The target was cell division protein ZapA from a Gemmatimonadota bacterium.

Target sequence: MSESSGGSRKAIQVRIAGETYTLRTDADEEYARRCAALVDERMREIGGETGLDAKKTAILAALALSDELFRQEARTRARATVLAGRIENALTE

Starting nanobody, numbered sequentially along the chain: QVQLVESGGGLVQAGDSLRLACAASGITGSISTMGWFRQAPGKEREYIARILWDLGIAYYADSVKGRYTISRDNAKNTAYLQMNSLKPEDTANYYCAARVRPNTPGDYRSEQYWGQGTQVTVSS

Structure prediction before any mutation:
């Protein structure tokens, strides 16, 4: 039952879209807070000043974050291709 | 400096359509969302429609759902609001709003900008 190697669960309180949540996590606390802060920022960008219900706002925020993830994956792939080409050129005369 | 310029307002009769445009300039970061709000004399500003810029996903206030359509042209940094089946209660000053993220590494915050407004008057 013991689980993780040295990490213990902590109760971390974060605010997301004006509500307080308790996260019970053995992950790095600063990292967990960064995740919560990003979700909060996207929900504010989408639902701020609109009266949109929280569920719809959260779903739109998740869609936006998914798009950001896939765009970042594409940029990373493109950068790797360019770097591979530069390395290949440097290895030839 | 970010500037938002609305156009397309005017005087129309009930049942008519109008198309508003909002052109953004001076963008040094990236647009997160663009949208439209309206304010009738003596009333609070009211949200109408907003669009997630990259995905093009639009969402609307209940009061205009089914009658208005928001869209955008990424290349021109321009949002459009097609307003159909206009009613006298749609009479208001219509404001464009944009949230823009700066190009600061690690900073995902956005800032809100407003246009000067364009008047729409719907007579019965």
């Amino acid at each position: 039952m013991s689980e993780s190697s040295g990490g213990s669960r902590k109760a971390i309180q974060v605010r997301i879209a004006g509500e307080t949540y308790t996260l019970r996590t053995d992950a790095d606390e600063e990292y967990a807070r960064r995740c919560a802060a990003l979700v909060d920022e996207r929900m504010r960008e989408i639902g701020g000043e609109t009266g949109l219900d929280a569920k719809k706002t959260a779903i739109l925020a998740a869609l936006a974050l998914s798009d950001e993830l896939f765009r970042q994956e594409a940029r990373t792939r493109a950068r790797a291709t360019v770097l591979a080409g530069r390395i290949e050129n440097a290895l030839t005369e | 400096q970010v500037q938002l310029v609305e156009s397309g307002g005017g005087l129309v009769q009930a049942g008519d359509s109008l198309r508003l445009a909002c052109a953004a300039s001076g963008i040094t970061g990236s647009i997160s969302t663009m949208g439209w709000f309206r304010q009738a004399p003596g009333k609070e500003r009211e949200y109408i429609a907003r669009i997630l810029w990259d995905l093009g996903i639009a969402y609307y206030a209940d009061s205009v759902k089914g009658r208005y359509t928001i869209s955008r042209d990424n290349a021109k940094n321009t949002a459009y609001l097609q307003m159909n089946s206009l009613k006298p209660e749609d009479t208001a000053n219509y404001y464009c709003a944009a949230r823009v993220r700066p190009n600061t590494p690690g900073d995902y915050r956005s800032e809100q900008y407003w246009g000067q407004g364009t008047q729409v008057t719907v007579s019965s």

All structures and binding effects here were computed, and it would take experiments to confirm them.

## Trial 1: Leu55

Tyrosine in place of Leu55, in the binder's CDR2 loop, ranked far worse than the starting design, which remained the incumbent. The leucine had rested against the target's helical residues Leu63 and Asp67. The variant could not be placed reliably on ZapA, so the explanation is a guess: an aromatic ring may have been too bulky for this spot.

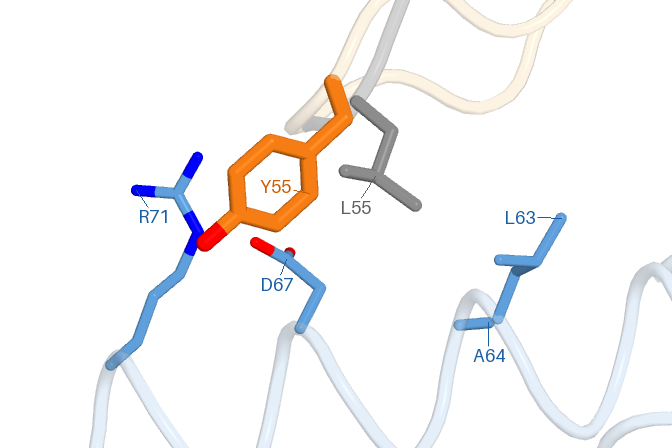
Tyrosine (orange) in place of Leu55 (gray), with the variant laid onto the earlier pose and target residues Leu63, Ala64, Asp67 and Arg71 in blue. Here and below, any dashes link polar atoms that lie close in one sampled model; the text goes by what most predictions agree on, which may be fewer bonds.

## Trial 2: Arg50 and Leu52

Lysine in place of Arg50 and asparagine in place of Leu52, both in CDR2, were predicted to diminish binding sharply. Arg50 had hydrogen-bonded to the target backbone at Glu45, Ile46 and Gly48, where a helix gives way to a loop, while the binder's Leu52 lay against Ile46.

Lysine keeps the charge but lacks arginine's broad array of hydrogen-bond donors, and asparagine is a poor partner for a hydrophobic side chain. Either could have been responsible, and no dependable complex emerged to inspect.

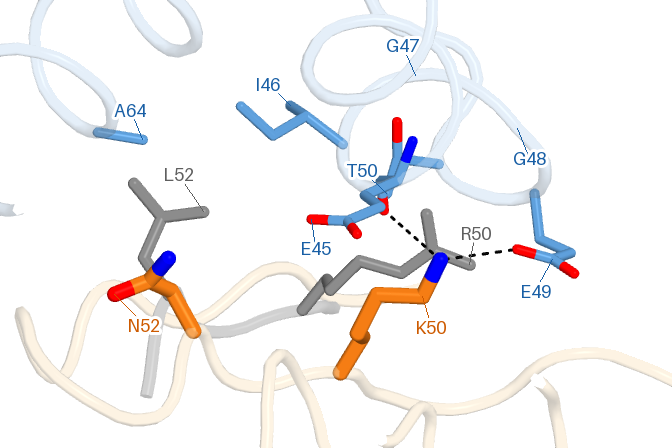
Lysine in place of Arg50 and asparagine in place of Leu52, with the target's Glu45 to Thr50 stretch and Ala64.

## Trial 3: Arg109 and Ser110

In CDR3, tryptophan in place of Arg109 and asparagine in place of Ser110 left the ranking about the same, and neither was kept. Arginine had leaned on the target's Glu41, and tryptophan covered Ala37 and Leu38 as well. Asparagine preserved serine's hydrogen bond to target Glu45, but the backbone bond to Glu41 disappeared.

Elsewhere, the backbone of binder Gly106 gained a hydrogen bond to target Arg34, while binder Arg50 and Arg101 lost their respective links to Gly48 and Glu68. Gains and losses may have cancelled.

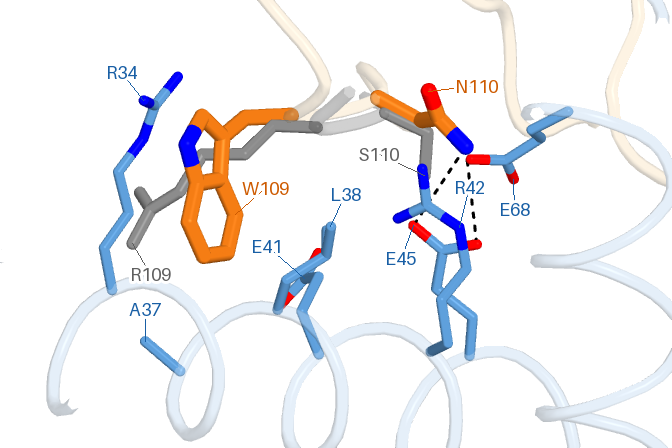
Tryptophan in place of Arg109 and asparagine in place of Ser110, with the old binder laid onto the new pose near target Ala37, Leu38, Glu41 and Glu45.

## Trial 4: Arg109

Serine in place of Arg109 made little difference to predicted binding, so the incumbent stayed. The short serine only grazed the target's Glu41 and Glu45, which suggested that arginine's packing against Glu41 had been worth little.

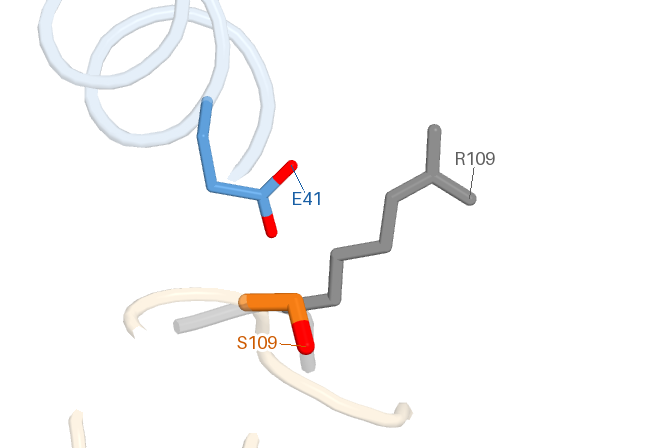
Serine in place of Arg109, beside target Glu41.

## Trial 5: Ser110

With aspartate in place of Ser110, the design ranked worse and was dropped. Serine had hydrogen-bonded to target Glu45 and, through its backbone, to Glu41. Aspartate still touched Glu45 but lost those bonds and brought a negative charge close to both glutamates. Repulsion probably added to the cost.

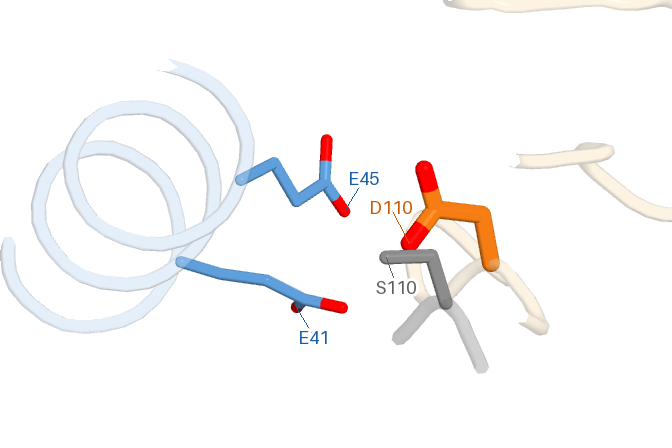
Aspartate in place of Ser110, with target Glu41 and Glu45.

## Trial 6: Tyr59 and Arg101

Glutamine in place of Tyr59 in CDR2, together with phenylalanine in place of Arg101 in CDR3, ranked far worse. Tyr59 had hydrogen-bonded to the backbone of target Ile46 and nestled against the target's hydrophobic Ile46, Leu52 and Leu60. Arg101 had formed salt bridges with target Glu45 and Glu68.

The pair removed a ring from a greasy patch and a positive charge from an acidic one. The variant's position was too uncertain to read, and the damage could not be divided between the substitutions.

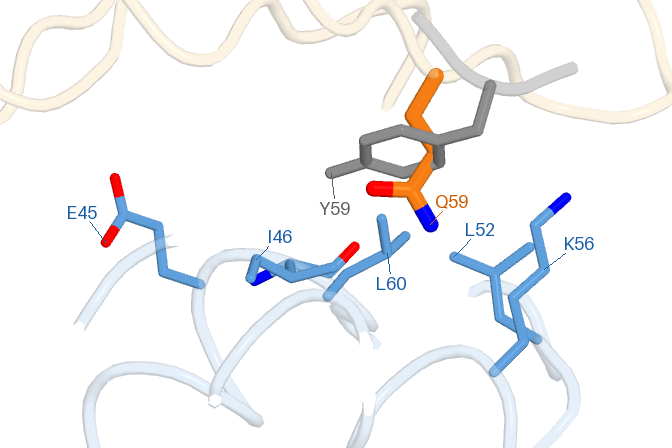
Glutamine in place of Tyr59, with target residues including Ile46, Leu52 and Leu60.

## Trial 7: Gln112

Arginine in place of Gln112, in CDR3, ranked about level with the incumbent and was not adopted. Glutamine had hardly reached the target's loop residue Glu49, whereas arginine formed a salt bridge with it. The new contact did not explain the flat result, although charge pairs often gain little over the interactions with water that they replace.

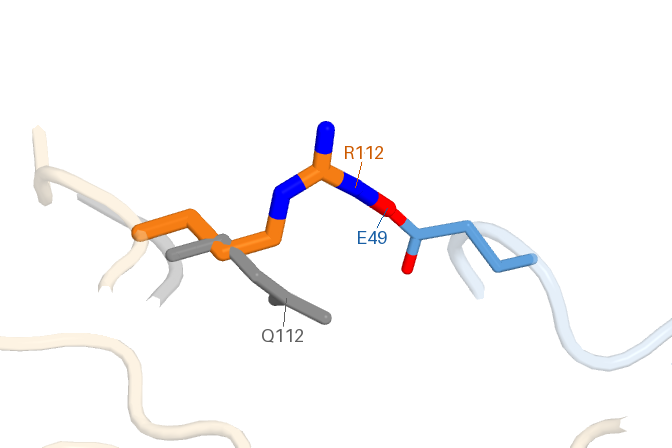
Arginine in place of Gln112, next to target Glu49.

## Trial 8: Asp54

Glutamine in place of Asp54, in CDR2, was predicted to boost binding, and this variant became the incumbent. Aspartate had lain against target Arg71 but also close to the negatively charged Asp67. Neutral glutamine kept the Arg71 contact without that repulsion, the likely source of the benefit. Nearby, the binder's Leu52 picked up a contact with target Ala64.

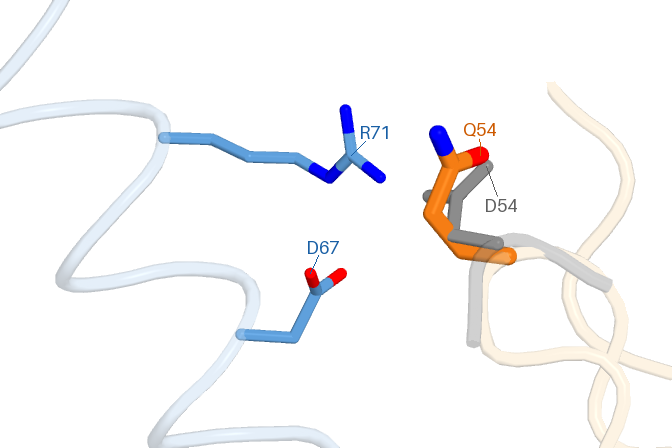
Glutamine in place of Asp54, with target Asp67 and Arg71.

## Trial 9: Arg101

Glutamate in place of Arg101 ranked worse than the new incumbent. Arginine had bridged to target Glu45 and Glu68 despite sitting near the positive Arg42. Glutamate instead faced the like charge of Glu68 and paired with target Arg71 and Arg75.

The binder shifted and made some fresh contacts, but its Ser32, Phe37 and Arg50 let go of target Glu45, Glu49 and Gly48, respectively. The new salt bridges apparently could not make up for the disturbed grip around the end of the helix.

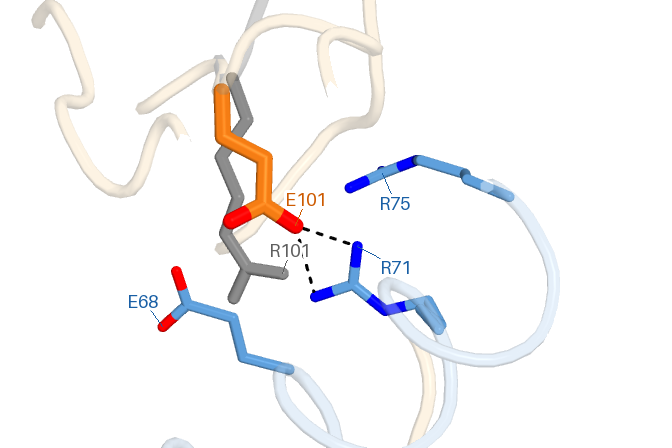
Glutamate in place of Arg101, with the old binder laid onto the new pose beside target Glu68, Arg71 and Arg75.

## Trial 10: Ser110

Aspartate in place of Ser110, now tested alongside Gln54, was again predicted to diminish binding. Serine's hydrogen bonds to target Glu41 and Glu45 vanished, leaving an acid pressed against Glu45. Among other losses, binder Ser32 gave up its own bond to Glu45, suggesting that the charge mismatch unsettled the surrounding network.

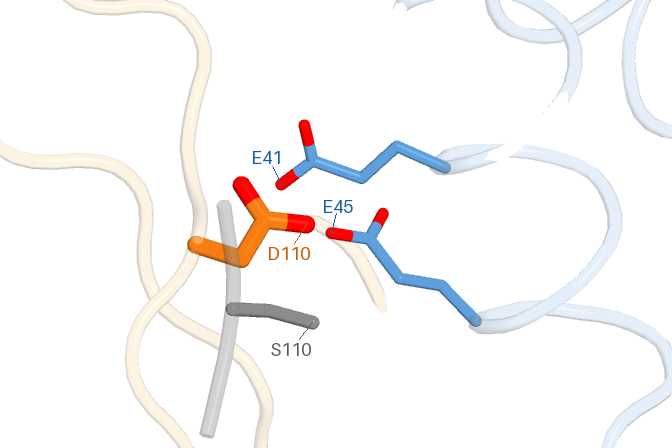
Aspartate in place of Ser110, near the target's Glu41 and Glu45.

## Trial 11: Gln54

The ranking scarcely moved with lysine in place of Gln54, and glutamine was retained. Both side chains rested on target Arg71, and lysine formed no salt bridge with Asp67. What seemed to matter at this position was shedding the negative charge, with no further reward for a positive one.

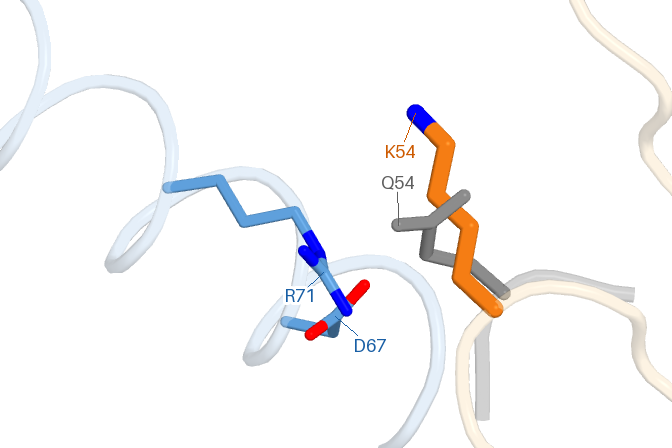
Lysine in place of Gln54, with target Asp67 and Arg71.

## Trial 12: Arg99

Tyrosine in place of Arg99, in CDR3, ranked better and joined Gln54 in the incumbent. Arginine had contacted target Glu45. Tyrosine lay across both Arg44 and Glu45 and hydrogen-bonded to Glu49. In addition, binder Thr33 met target Ile46, and the backbone of binder Ser110 bonded to Arg44.

An uncharged ring with a polar tip plausibly suited this patch of mixed charges, since it could cover the carbon-rich stems of the side chains while still donating a hydrogen bond.

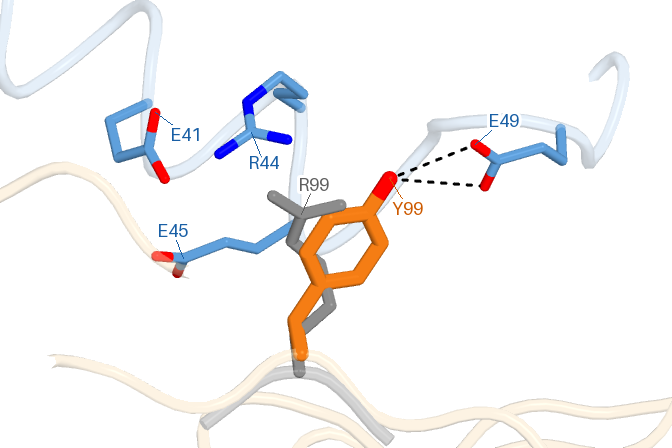
Tyrosine in place of Arg99, with target Glu41, Arg44, Glu45 and Glu49.

## Trial 13: Leu52 and Tyr108

Methionine in place of the binder's Leu52 and phenylalanine in place of Tyr108 were together predicted to boost binding, and both were carried forward. In CDR2, methionine kept leucine's contacts with target Ile46 and Ala64 and also reached Leu60. In CDR3, phenylalanine extended tyrosine's contact with target Leu38 to Ala37 and Glu41.

Broader nonpolar packing appeared to outweigh the loss of a side-chain hydrogen bond from binder Ser110 to Glu41. Neither substitution was tested alone, so the credit belonged to the pair.

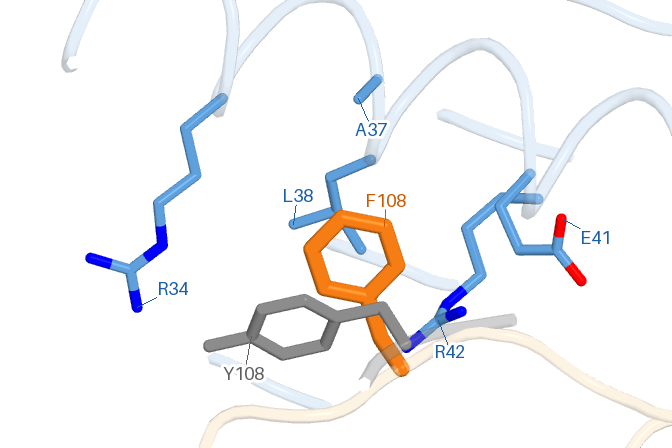
Phenylalanine in place of Tyr108, with target residues including Ala37, Leu38 and Glu41.

## Trial 14: Arg109

Valine in place of Arg109 left predicted binding essentially unchanged, and the incumbent stood. By now arginine had a salt bridge with target Glu41 but also sat near the positive Arg44, while valine merely brushed both. An attraction and a repulsion may have been removed together, in keeping with this position's earlier tolerance.

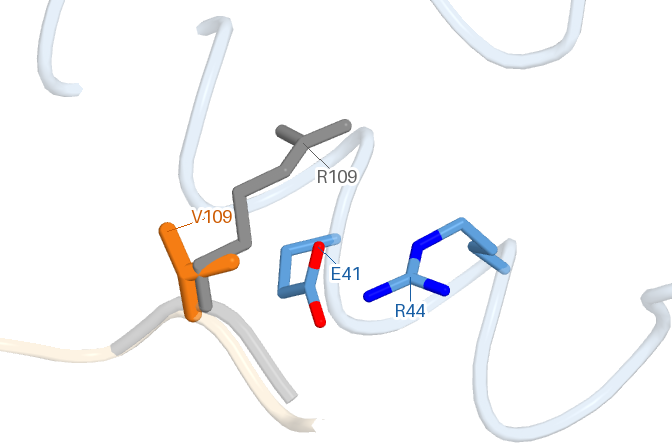
Valine in place of Arg109, beside target Glu41 and Arg44.

## Trial 15: Thr33 and Phe108

A variant with tyrosine in place of Thr33, in CDR1, and methionine in place of Phe108 ranked far worse. Tyrosine touched target Glu45 and Ile46 but lacked threonine's hydrogen bond to the Glu45 backbone. Methionine kept the contact with target Leu38 and traded Ala37 and Glu41 for Arg42.

Binder Ser32 also lost hold of Glu45, and binder Arg50 lost its bond to the Ile46 backbone. The large ring may have crowded this network, though the change at position 108 could have contributed too.

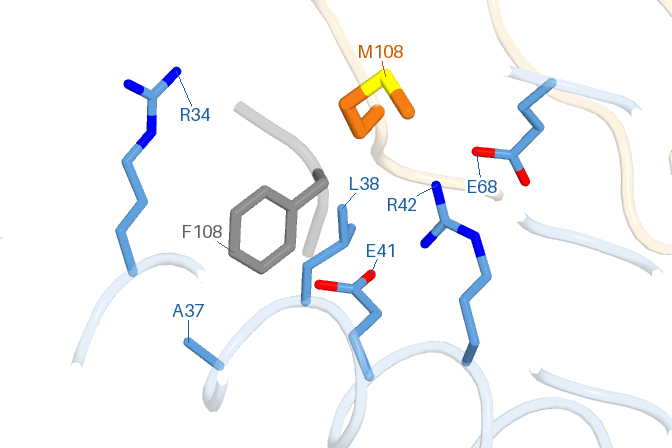
Methionine in place of Phe108, with target residues including Ala37, Leu38, Glu41 and Arg42.

## Trial 16: Arg101

Glutamine in place of Arg101 was predicted to diminish binding greatly and was rejected. Arginine's salt bridges to target Glu45 and Glu68 gave way to a hydrogen bond with Glu68, and binder Ser32 and Thr33 lost contacts around target Glu45 and Ile46. As in the glutamate trial, a long, positive side chain seemed to be worth more here than any relief from repulsion by target Arg42.

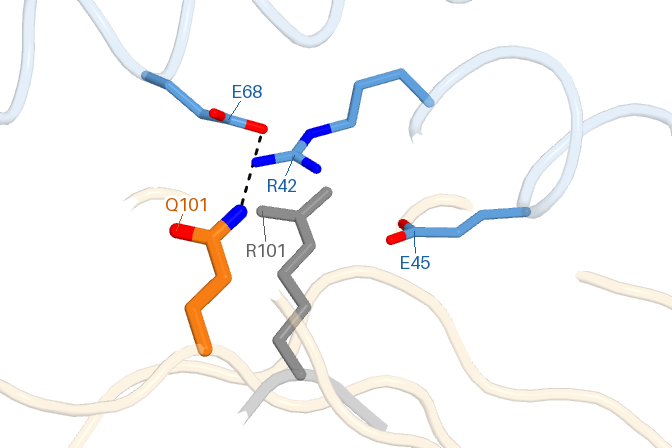
Glutamine in place of Arg101, with target Arg42, Glu45 and Glu68.

## The resulting design

The best design came from trial 13 and ranked far better than the start, with a confidently predicted interface. It carried methionine in place of Leu52, glutamine in place of Asp54, tyrosine in place of Arg99 and phenylalanine in place of Tyr108.

Final sequence: QVQLVESGGGLVQAGDSLRLACAASGITGSISTMGWFRQAPGKEREYIARIMWQLGIAYYADSVKGRYTISRDNAKNTAYLQMNSLKPEDTANYYCAAYVRPNTPGDFRSEQYWGQGTQVTVSS

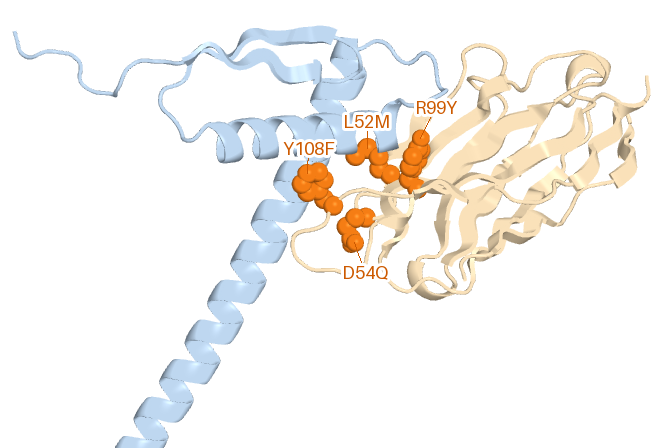
The whole final complex, with ZapA in pale blue, the nanobody in pale orange and the side chains that differ from the start as orange spheres.

## What ZapA wants from a binder

The predictions favored a polar network centred on the target's Glu45 and the neighbouring backbone. The binder supplied it through small hydroxyl-bearing residues (Ser32, Thr33 and Ser110), Arg50 as a donor to the backbone, and Arg101 spanning target Glu45 and Glu68. Single substitutions supported the roles of Arg101 and Ser110, while the case for the others rested on contacts or paired changes.

Around that network, the models favored well-fitted nonpolar and aromatic side chains. Binder Met52, Leu55 and Tyr59 covered the patch formed by target Ile46, Leu52, Leu60, Leu63 and Ala64. Binder Phe108 sat by target Leu38, and Tyr99 combined packing with a hydrogen bond to target Glu49. Binder position 54 did about equally well with glutamine or lysine, position 109 accepted varied side chains, and an added salt bridge from position 112 brought no clear gain.

The predictions argued against acidic side chains at binder positions 54, 101 and 110, all close to target carboxylates, and against neutralizing Arg101 or putting tyrosine at 55. More tentatively, they discouraged adding bulk at 33 or replacing Arg50 or Tyr59. The favored designs improved their surrounding contacts while leaving the network at the target's Glu45 intact.